The target is thymidylate kinase from a flowering plant (Magnoliopsida), possibly a single domain of it: MESSENVNVRGALIVLEGLDRSGKTSQCSRLHSYLAEQGIPAELWRFPDRNTCVGQMISSYLANKSQLDDQAVHLLFSANRWEKRSLMENKLKSGTTLIVDRYSYSGVAFSSAKGLDIEWCKAPERGLLAPDLVLYLDISPEEAAKRGGYGGERYEQLEFQRQVSQQYRILRDGTWKIIDACLPVEDVEKQLRKLVFDCIIACRNGNPCPHCCSSNNSLNAVSFSRLNYSIHFTISICYSSMCISICIYLMYPYMYATDPLSTN

The starting binder is a nanobody: QWQLVESGGGLVQAGGSLRLSCTASGFSISRFIMGWYRQTAGNEREWVAFILKDGDASYADSVKGRFTISRDNAKNTVYLQMNSLKPEDTAVYYCAAYLGLGYLDSWGQGTPVTVSS

The predicted pose of the binder on its target:
Amino acid sequence: MESSENVNVRGALIVLEGLDRSGKTSQCSRLHSYLAEQGIPAELWRFPDRNTCVGQMISSYLANKSQLDDQAVHLLFSANRWEKRSLMENKLKSGTTLIVDRYSYSGVAFSSAKGLDIEWCKAPERGLLAPDLVLYLDISPEEAAKRGGYGGERYEQLEFQRQVSQQYRILRDGTWKIIDACLPVEDVEKQLRKLVFDCIIACRNGNPCPHCCSSNNSLNAVSFSRLNYSIHFTISICYSSMCISICIYLMYPYMYATDPLSTN
Amino acid sequence: QWQLVESGGGLVQAGGSLRLSCTASGFSISRFIMGWYRQTAGNEREWVAFILKDGDASYADSVKGRFTISRDNAKNTVYLQMNSLKPEDTAVYYCAAYLGLGYLDSWGQGTPVTVSS
Repeated sequence: MESSENVNVRGALIVLEGLDRSGKTSQCSRLHSYLAEQGIPAELWRFPDRNTCVGQMISSYLANKSQLDDQAVHLLFSANRWEKRSLMENKLKSGTTLIVDRYSYSGVAFSSAKGLDIEWCKAPERGLLAPDLVLYLDISPEEAAKRGGYGGERYEQLEFQRQVSQQYRILRDGTWKIIDACLPVEDVEKQLRKLVFDCIIACRNGNPCPHCCSSNNSLNAVSFSRLNYSIHFTISICYSSMCISICIYLMYPYMYATDPLSTN
Repeated sequence: QWQLVESGGGLVQAGGSLRLSCTASGFSISRFIMGWYRQTAGNEREWVAFILKDGDASYADSVKGRFTISRDNAKNTVYLQMNSLKPEDTAVYYCAAYLGLGYLDSWGQGTPVTVSS
């Protein structure tokens, strides 16, 4: 019997962006929980990742416990993304979808809001993985401020958030999905669920996500091939029960993580 | 043992409709995302529809607006309603239970659909 290939496509890289208090963190958590309920392999990521050596330097700066030149800070944020690039790629190749709370767009928007040249801010981000979907939670700085809860960290002032909002407007392109964050949280979540699920399905066919990619996005303008994943195995009819066992075995460790064999 | 059995395929003229069924035995479909994929003579596999545990569905662009996936957990059955069929929809259709990194299907069965011009 001729062997057949069973190709398993990669997970989707899905990025949420928006001002502080836009509901981004809550929505990322809700999406992650929803995907877990559906049995879709997914991880919740955030930048900056404060649990690395670079991330600890960023955390000290944000807590006003250290001073750094604006260029140095920007490069630390960029390095924090770069240090996770290989792990991010490996997770996507394994079929895991990543819901990412802030990415390169935050890095560029916040640094350029401080007055750094925007093209200089973009340069170190070139070569990072391009998202399949960018979800922008849109709320005016004034409406976000009404929600309260700004802490004492460096960037958590209304006037700075206004500047960041302007930089996001410059960065947006037609591939971003703009979501009205003033809607009830459940309505925002419903829209995000649909967009995310459509994106995951597009990635499963090996097609570009219909909601996310522009080959000419200046932030990620470097040549960047989409990740392709496959699980390859050889099948023989003499092995039909063995092949079923091998499929179940290869998938069985992941099925236990999602509990698909539980028949309670 | 876990099994999926497809039915409802056949020959239909372009513009026509068919309803495919997929009945599961040995497990409850209620615990899985269910889907349909198709394979043409060129051996390209295309996932055409998925339905989540909560009933929300997603479709490939090639069939969006023409195909509808549904599930009846009480009958342990998944359906694919195919309307406005085109010759390019000609393929063997398979249902599958999504397992994360892979899927369970009927493995070599399926239900053939031929759309004549």

The site is mostly helical. Target residues Y34, E37 and Q38 lead into a loop carrying G39, I40 and P41, and another helical stretch presents F197 and I201 among the charged R193, K194, D198 and R204. The nanobody meets this surface mainly through CDR2 and CDR3. Numbering is sequential along each chain and follows no antibody scheme. All structures and binding changes here are computed, not measured.

## Step 1: L52K and Y98M

What happens when the binder takes L52K in CDR2 and Y98M in CDR3? Predicted binding is reduced, and the starting design remains the incumbent, the best so far. L52 lies against the target's Y34, Q38 and F197, and Y98 against its I40, P41 and R204. The variant cannot be placed reliably. A charge in a largely aromatic patch or the loss of a ring could be responsible.

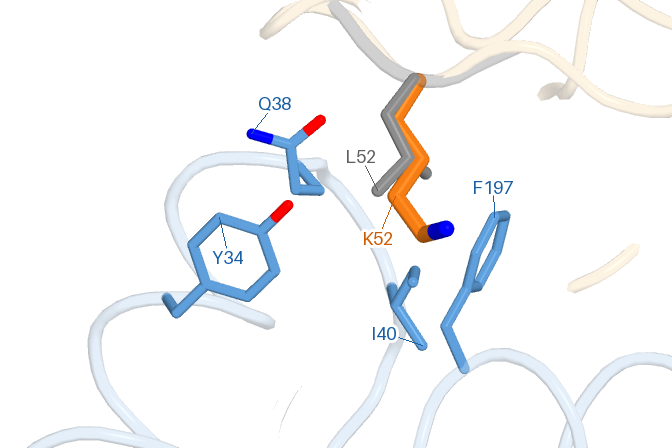
L52K is laid onto the earlier pose, with the old side chain gray, the new one orange, and target Y34, Q38, I40 and F197 blue. Throughout, dashed lines are the polar contacts of just the one model drawn; the text follows the consensus of the predictions, so the two can differ.

## Step 2: G100I

How does G100I in CDR3 fare? Predicted binding is greatly improved, and this variant becomes the incumbent. Glycine only grazes the target, whereas isoleucine rests on its P41. The pose shifts: binder L101 gains a backbone hydrogen bond with target G39, binder D54 gains one with target Q38, and binder W47 reaches target I201. Some contacts go, including those of binder I33 and Y98 with target I40. The benefit probably combines nonpolar packing with better seating.

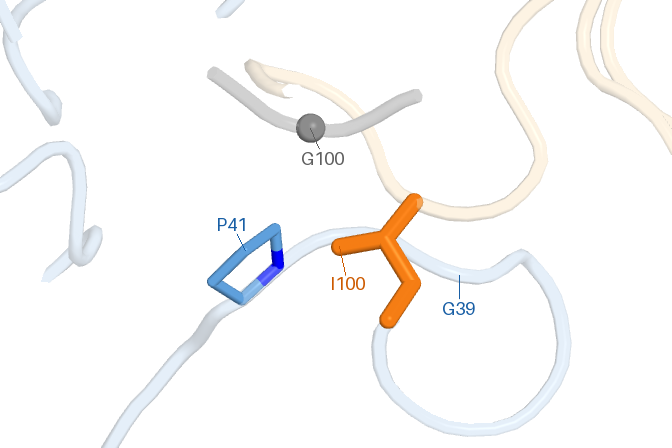
G100I is shown in the new pose beside target G39 and P41.

## Step 3: L101K

What does the neighbouring mutation L101K do? It sharply reduces predicted binding. Besides its backbone bond, the leucine nestles against target I40, I201 and R204. No dependable pose emerges with lysine, whose positive charge is likely unwelcome among isoleucines and next to an arginine.

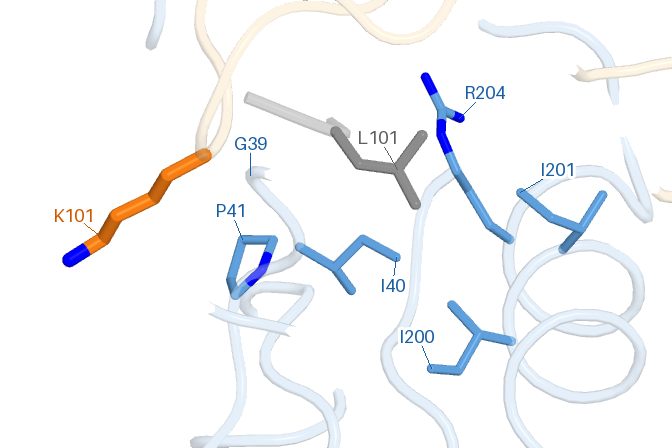
L101K is laid onto the earlier pose near target G39, I40, I201 and R204.

## Step 4: F50W and A57V

What follows from enlarging two CDR2 residues with F50W and A57V? Predicted binding is much reduced. Position 50 still touches target I201, and the backbone at 57 still bonds to target K194. Binder K53 loses its hydrogen bond to the backbone of target E37, but the contacts hardly explain so large a drop or show which mutation causes it.

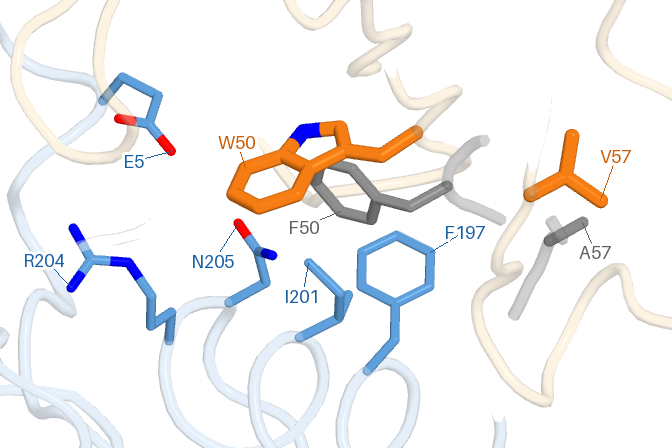
F50W and A57V appear with target F197, I201, R204 and N205.

## Step 5: D54Y

How does the interface respond to D54Y? With a large reduction in predicted binding. The aspartate hydrogen-bonds to target Y34, and its backbone to target Q38. Tyrosine merely leans on Q38. Binder L52 picks up contact with target I40, but this apparently cannot repay the lost bonds.

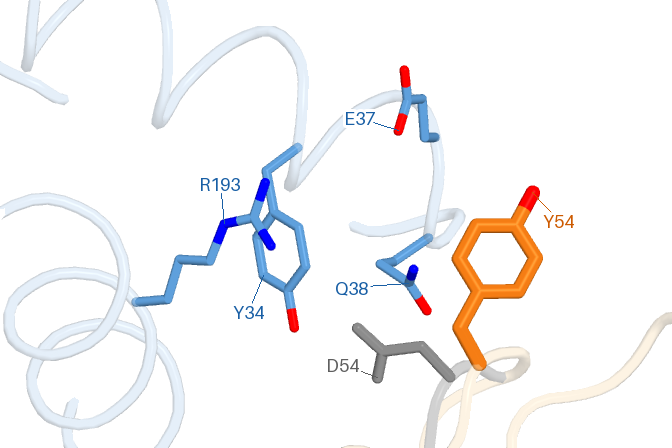
D54Y is drawn with target Y34, E37, Q38 and R193.

## Step 6: D54E and S58F

What about D54E together with S58F? Predicted binding is strongly reduced, and the pose moves. The longer glutamate bonds to target Q38 but gives up Y34, and it brings its negative charge close to target E37. Phenylalanine keeps the serine's contact with target F197 but has no hydroxyl to bond to D198. Either mutation could be costly, though steps 5 and 6 both fit a need for aspartate's short polar reach at 54.

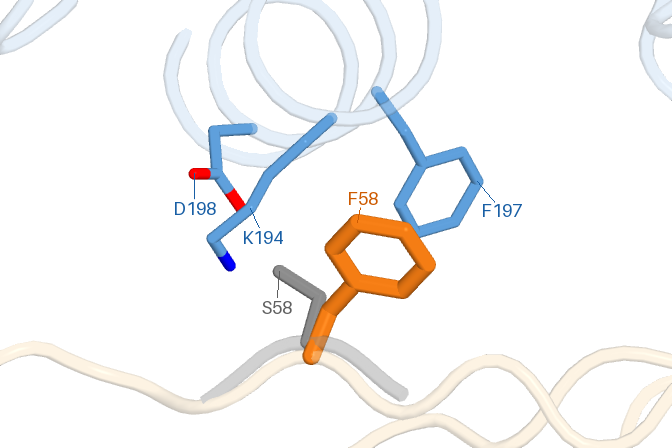
S58F is shown in the new pose with target K194, F197 and D198.

## Step 7: F50L and L52R

Where do F50L and L52R take the design? To much reduced predicted binding, with no trustworthy pose. In the incumbent, F50 covers target I201 and L52 meets target Y34, Q38 and F197. As in step 1, a positive charge at 52 is a plausible culprit, but it again arrives with another mutation.

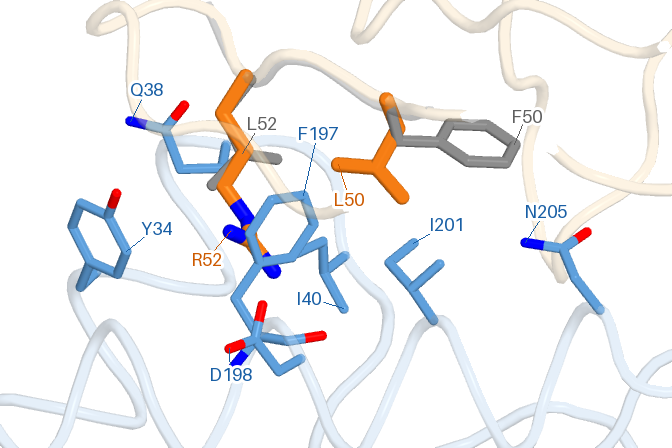
L52R and F50L are laid onto the earlier pose by target Y34, Q38, F197 and I201.

## Step 8: Y98D

What is the effect of Y98D in CDR3? Predicted binding is heavily reduced. The tyrosine lies along target R204 and hydrogen-bonds to it. Aspartate might seem a natural partner for arginine, yet the variant's placement is uncertain. Reach and a broad ring may matter more here than opposite charge.

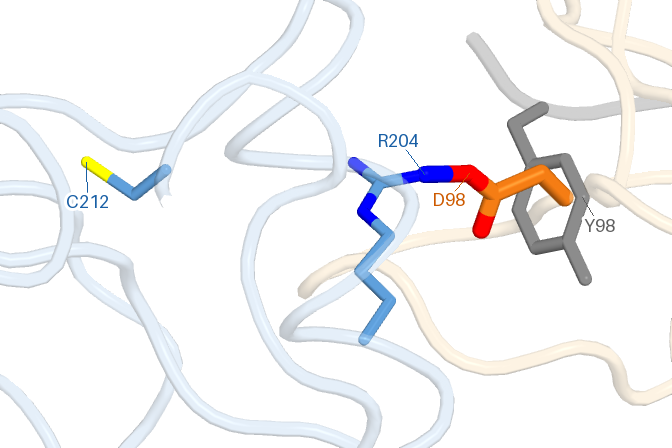
Y98D appears with target R204 and C212.

## Step 9: K53T and I100N

How do K53T and I100N perform together? They greatly reduce predicted binding, leaving no convincing pose. Binder K53 bonds to the backbone of target E37 and lies against Q38, which the shorter threonine may not manage. Asparagine puts a polar amide where isoleucine meets target P41. Their shares of the loss cannot be separated.

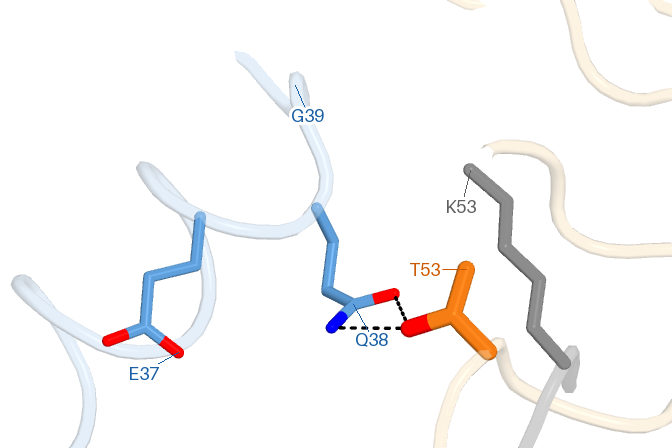
K53T is drawn beside target E37, Q38 and G39.

## Step 10: I33H and F50I

What comes of pairing I33H in CDR1 with F50I? Predicted binding is severely reduced, and the new contacts cannot be read with confidence. Binder I33 only skims target Q38, G39 and I40, while F50 sits on target I201. Every replacement of F50 so far accompanies a loss, but none is tested alone.

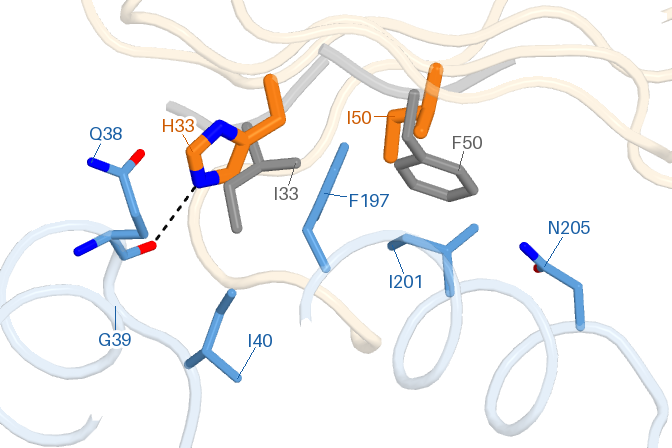
F50I and I33H are shown with target Q38, I40, F197 and I201.

## Step 11: D56L and G102L

What do two leucines, D56L and G102L, bring? A large improvement in predicted binding, so both join G100I in the incumbent. The old residues scarcely reach the target. Now L56 fits against target Y34, R193, K194 and F197, and L102 meets target V9. Leucine plausibly suits aromatic rings and the hydrocarbon stems of arginine and lysine. As the pose shifts, binder L52 adds contact with target I40, and the L101 backbone bonds to target R204. Neither mutation can be credited alone.

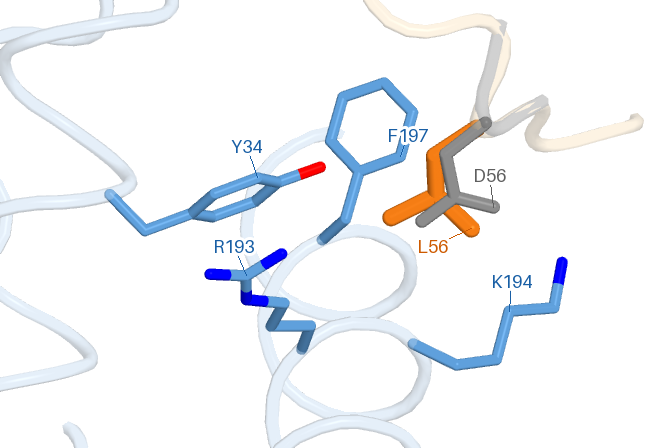
D56L is shown in the new pose among target Y34, R193, K194 and F197.

## Step 12: L56W

What if position 56 grows, with L56W? Predicted binding is much reduced. Tryptophan keeps target K194 and F197 but loses Y34 and R193. The binder shifts, and among other losses its A57 backbone no longer bonds to target K194. The rigid ring system seems too bulky for the space leucine fills.

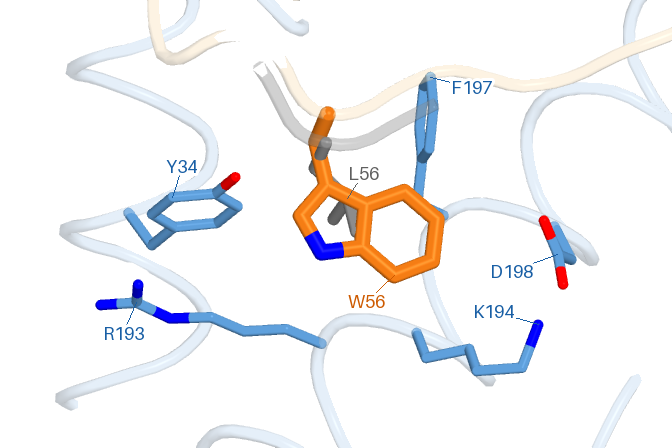
L56W appears with target Y34, R193, K194, F197 and D198.

## Step 13: L52W

How does the same exchange play out as L52W? It too reduces predicted binding steeply. Leucine sits among target Y34, Q38, I40 and F197, and tryptophan yields no reliable pose. Since the side chain remains hydrophobic, size or shape is the likely problem.

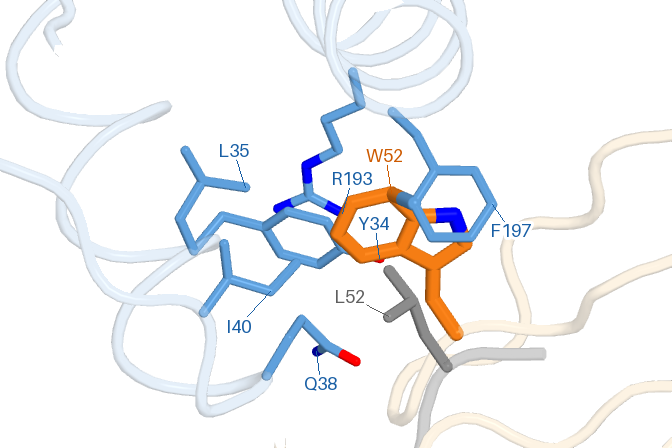
L52W is drawn with target Y34, Q38, I40 and F197.

## Step 14: L104V

What does L104V in CDR3 do? Predicted binding is essentially unchanged, and the incumbent stays. Leucine just brushes target E5, and valine makes no lasting contact. Binder I100 gains contact with target G39, while L101 loses target I201 and its bond to R204. Position 104 appears peripheral.

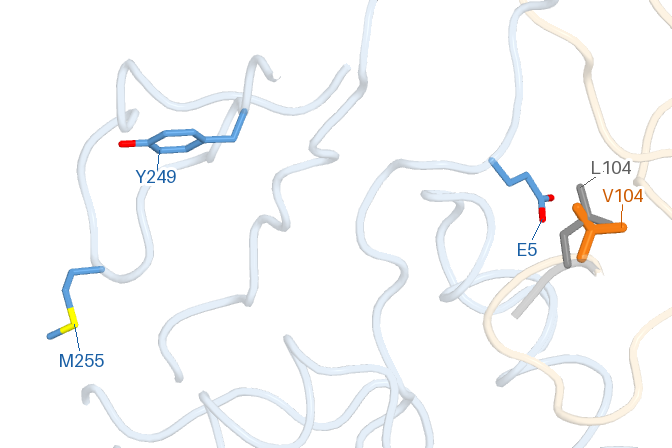
L104V is shown with target E5, Y249 and M255.

## The design and its target

The best design overall carries D56L, G100I and G102L, with predicted binding greatly improved over the start and a confidently modelled interface: QWQLVESGGGLVQAGGSLRLSCTASGFSISRFIMGWYRQTAGNEREWVAFILKDGLASYADSVKGRFTISRDNAKNTVYLQMNSLKPEDTAVYYCAAYLILLYLDSWGQGTPVTVSS

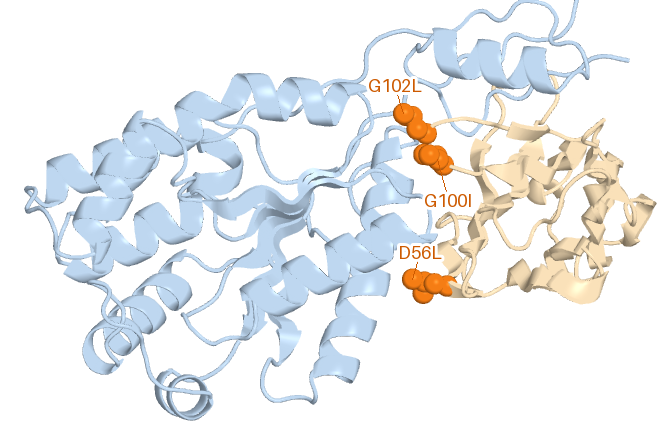
The whole complex shows the target in pale blue and the binder in pale orange, with side chains that differ from the start as orange spheres.

The predictions favor medium-sized aliphatic side chains in CDR2 and CDR3: L52 and L56 against target Y34 and F197, I100 on target P41, L101 against target I40 and I201, and L102 on target V9. The binder's aromatic W47 and F50 also cover I201.

Around this packing they favor well-placed hydrogen bonds, from the short acidic D54 to target Y34 and from the aromatic Y98 to target R204. Those from K53 to the target's E37 backbone and from S58 to target D198 look worth keeping, though the evidence comes from paired mutations.

They argue against tryptophan at 52 or 56, lysine at 101, tyrosine at 54, aspartate at 98 and, less certainly, positive charge at 52 or replacing F50. As modelled, this target wants its nonpolar patches filled snugly, without crowding, and the surrounding hydrogen bonds left intact.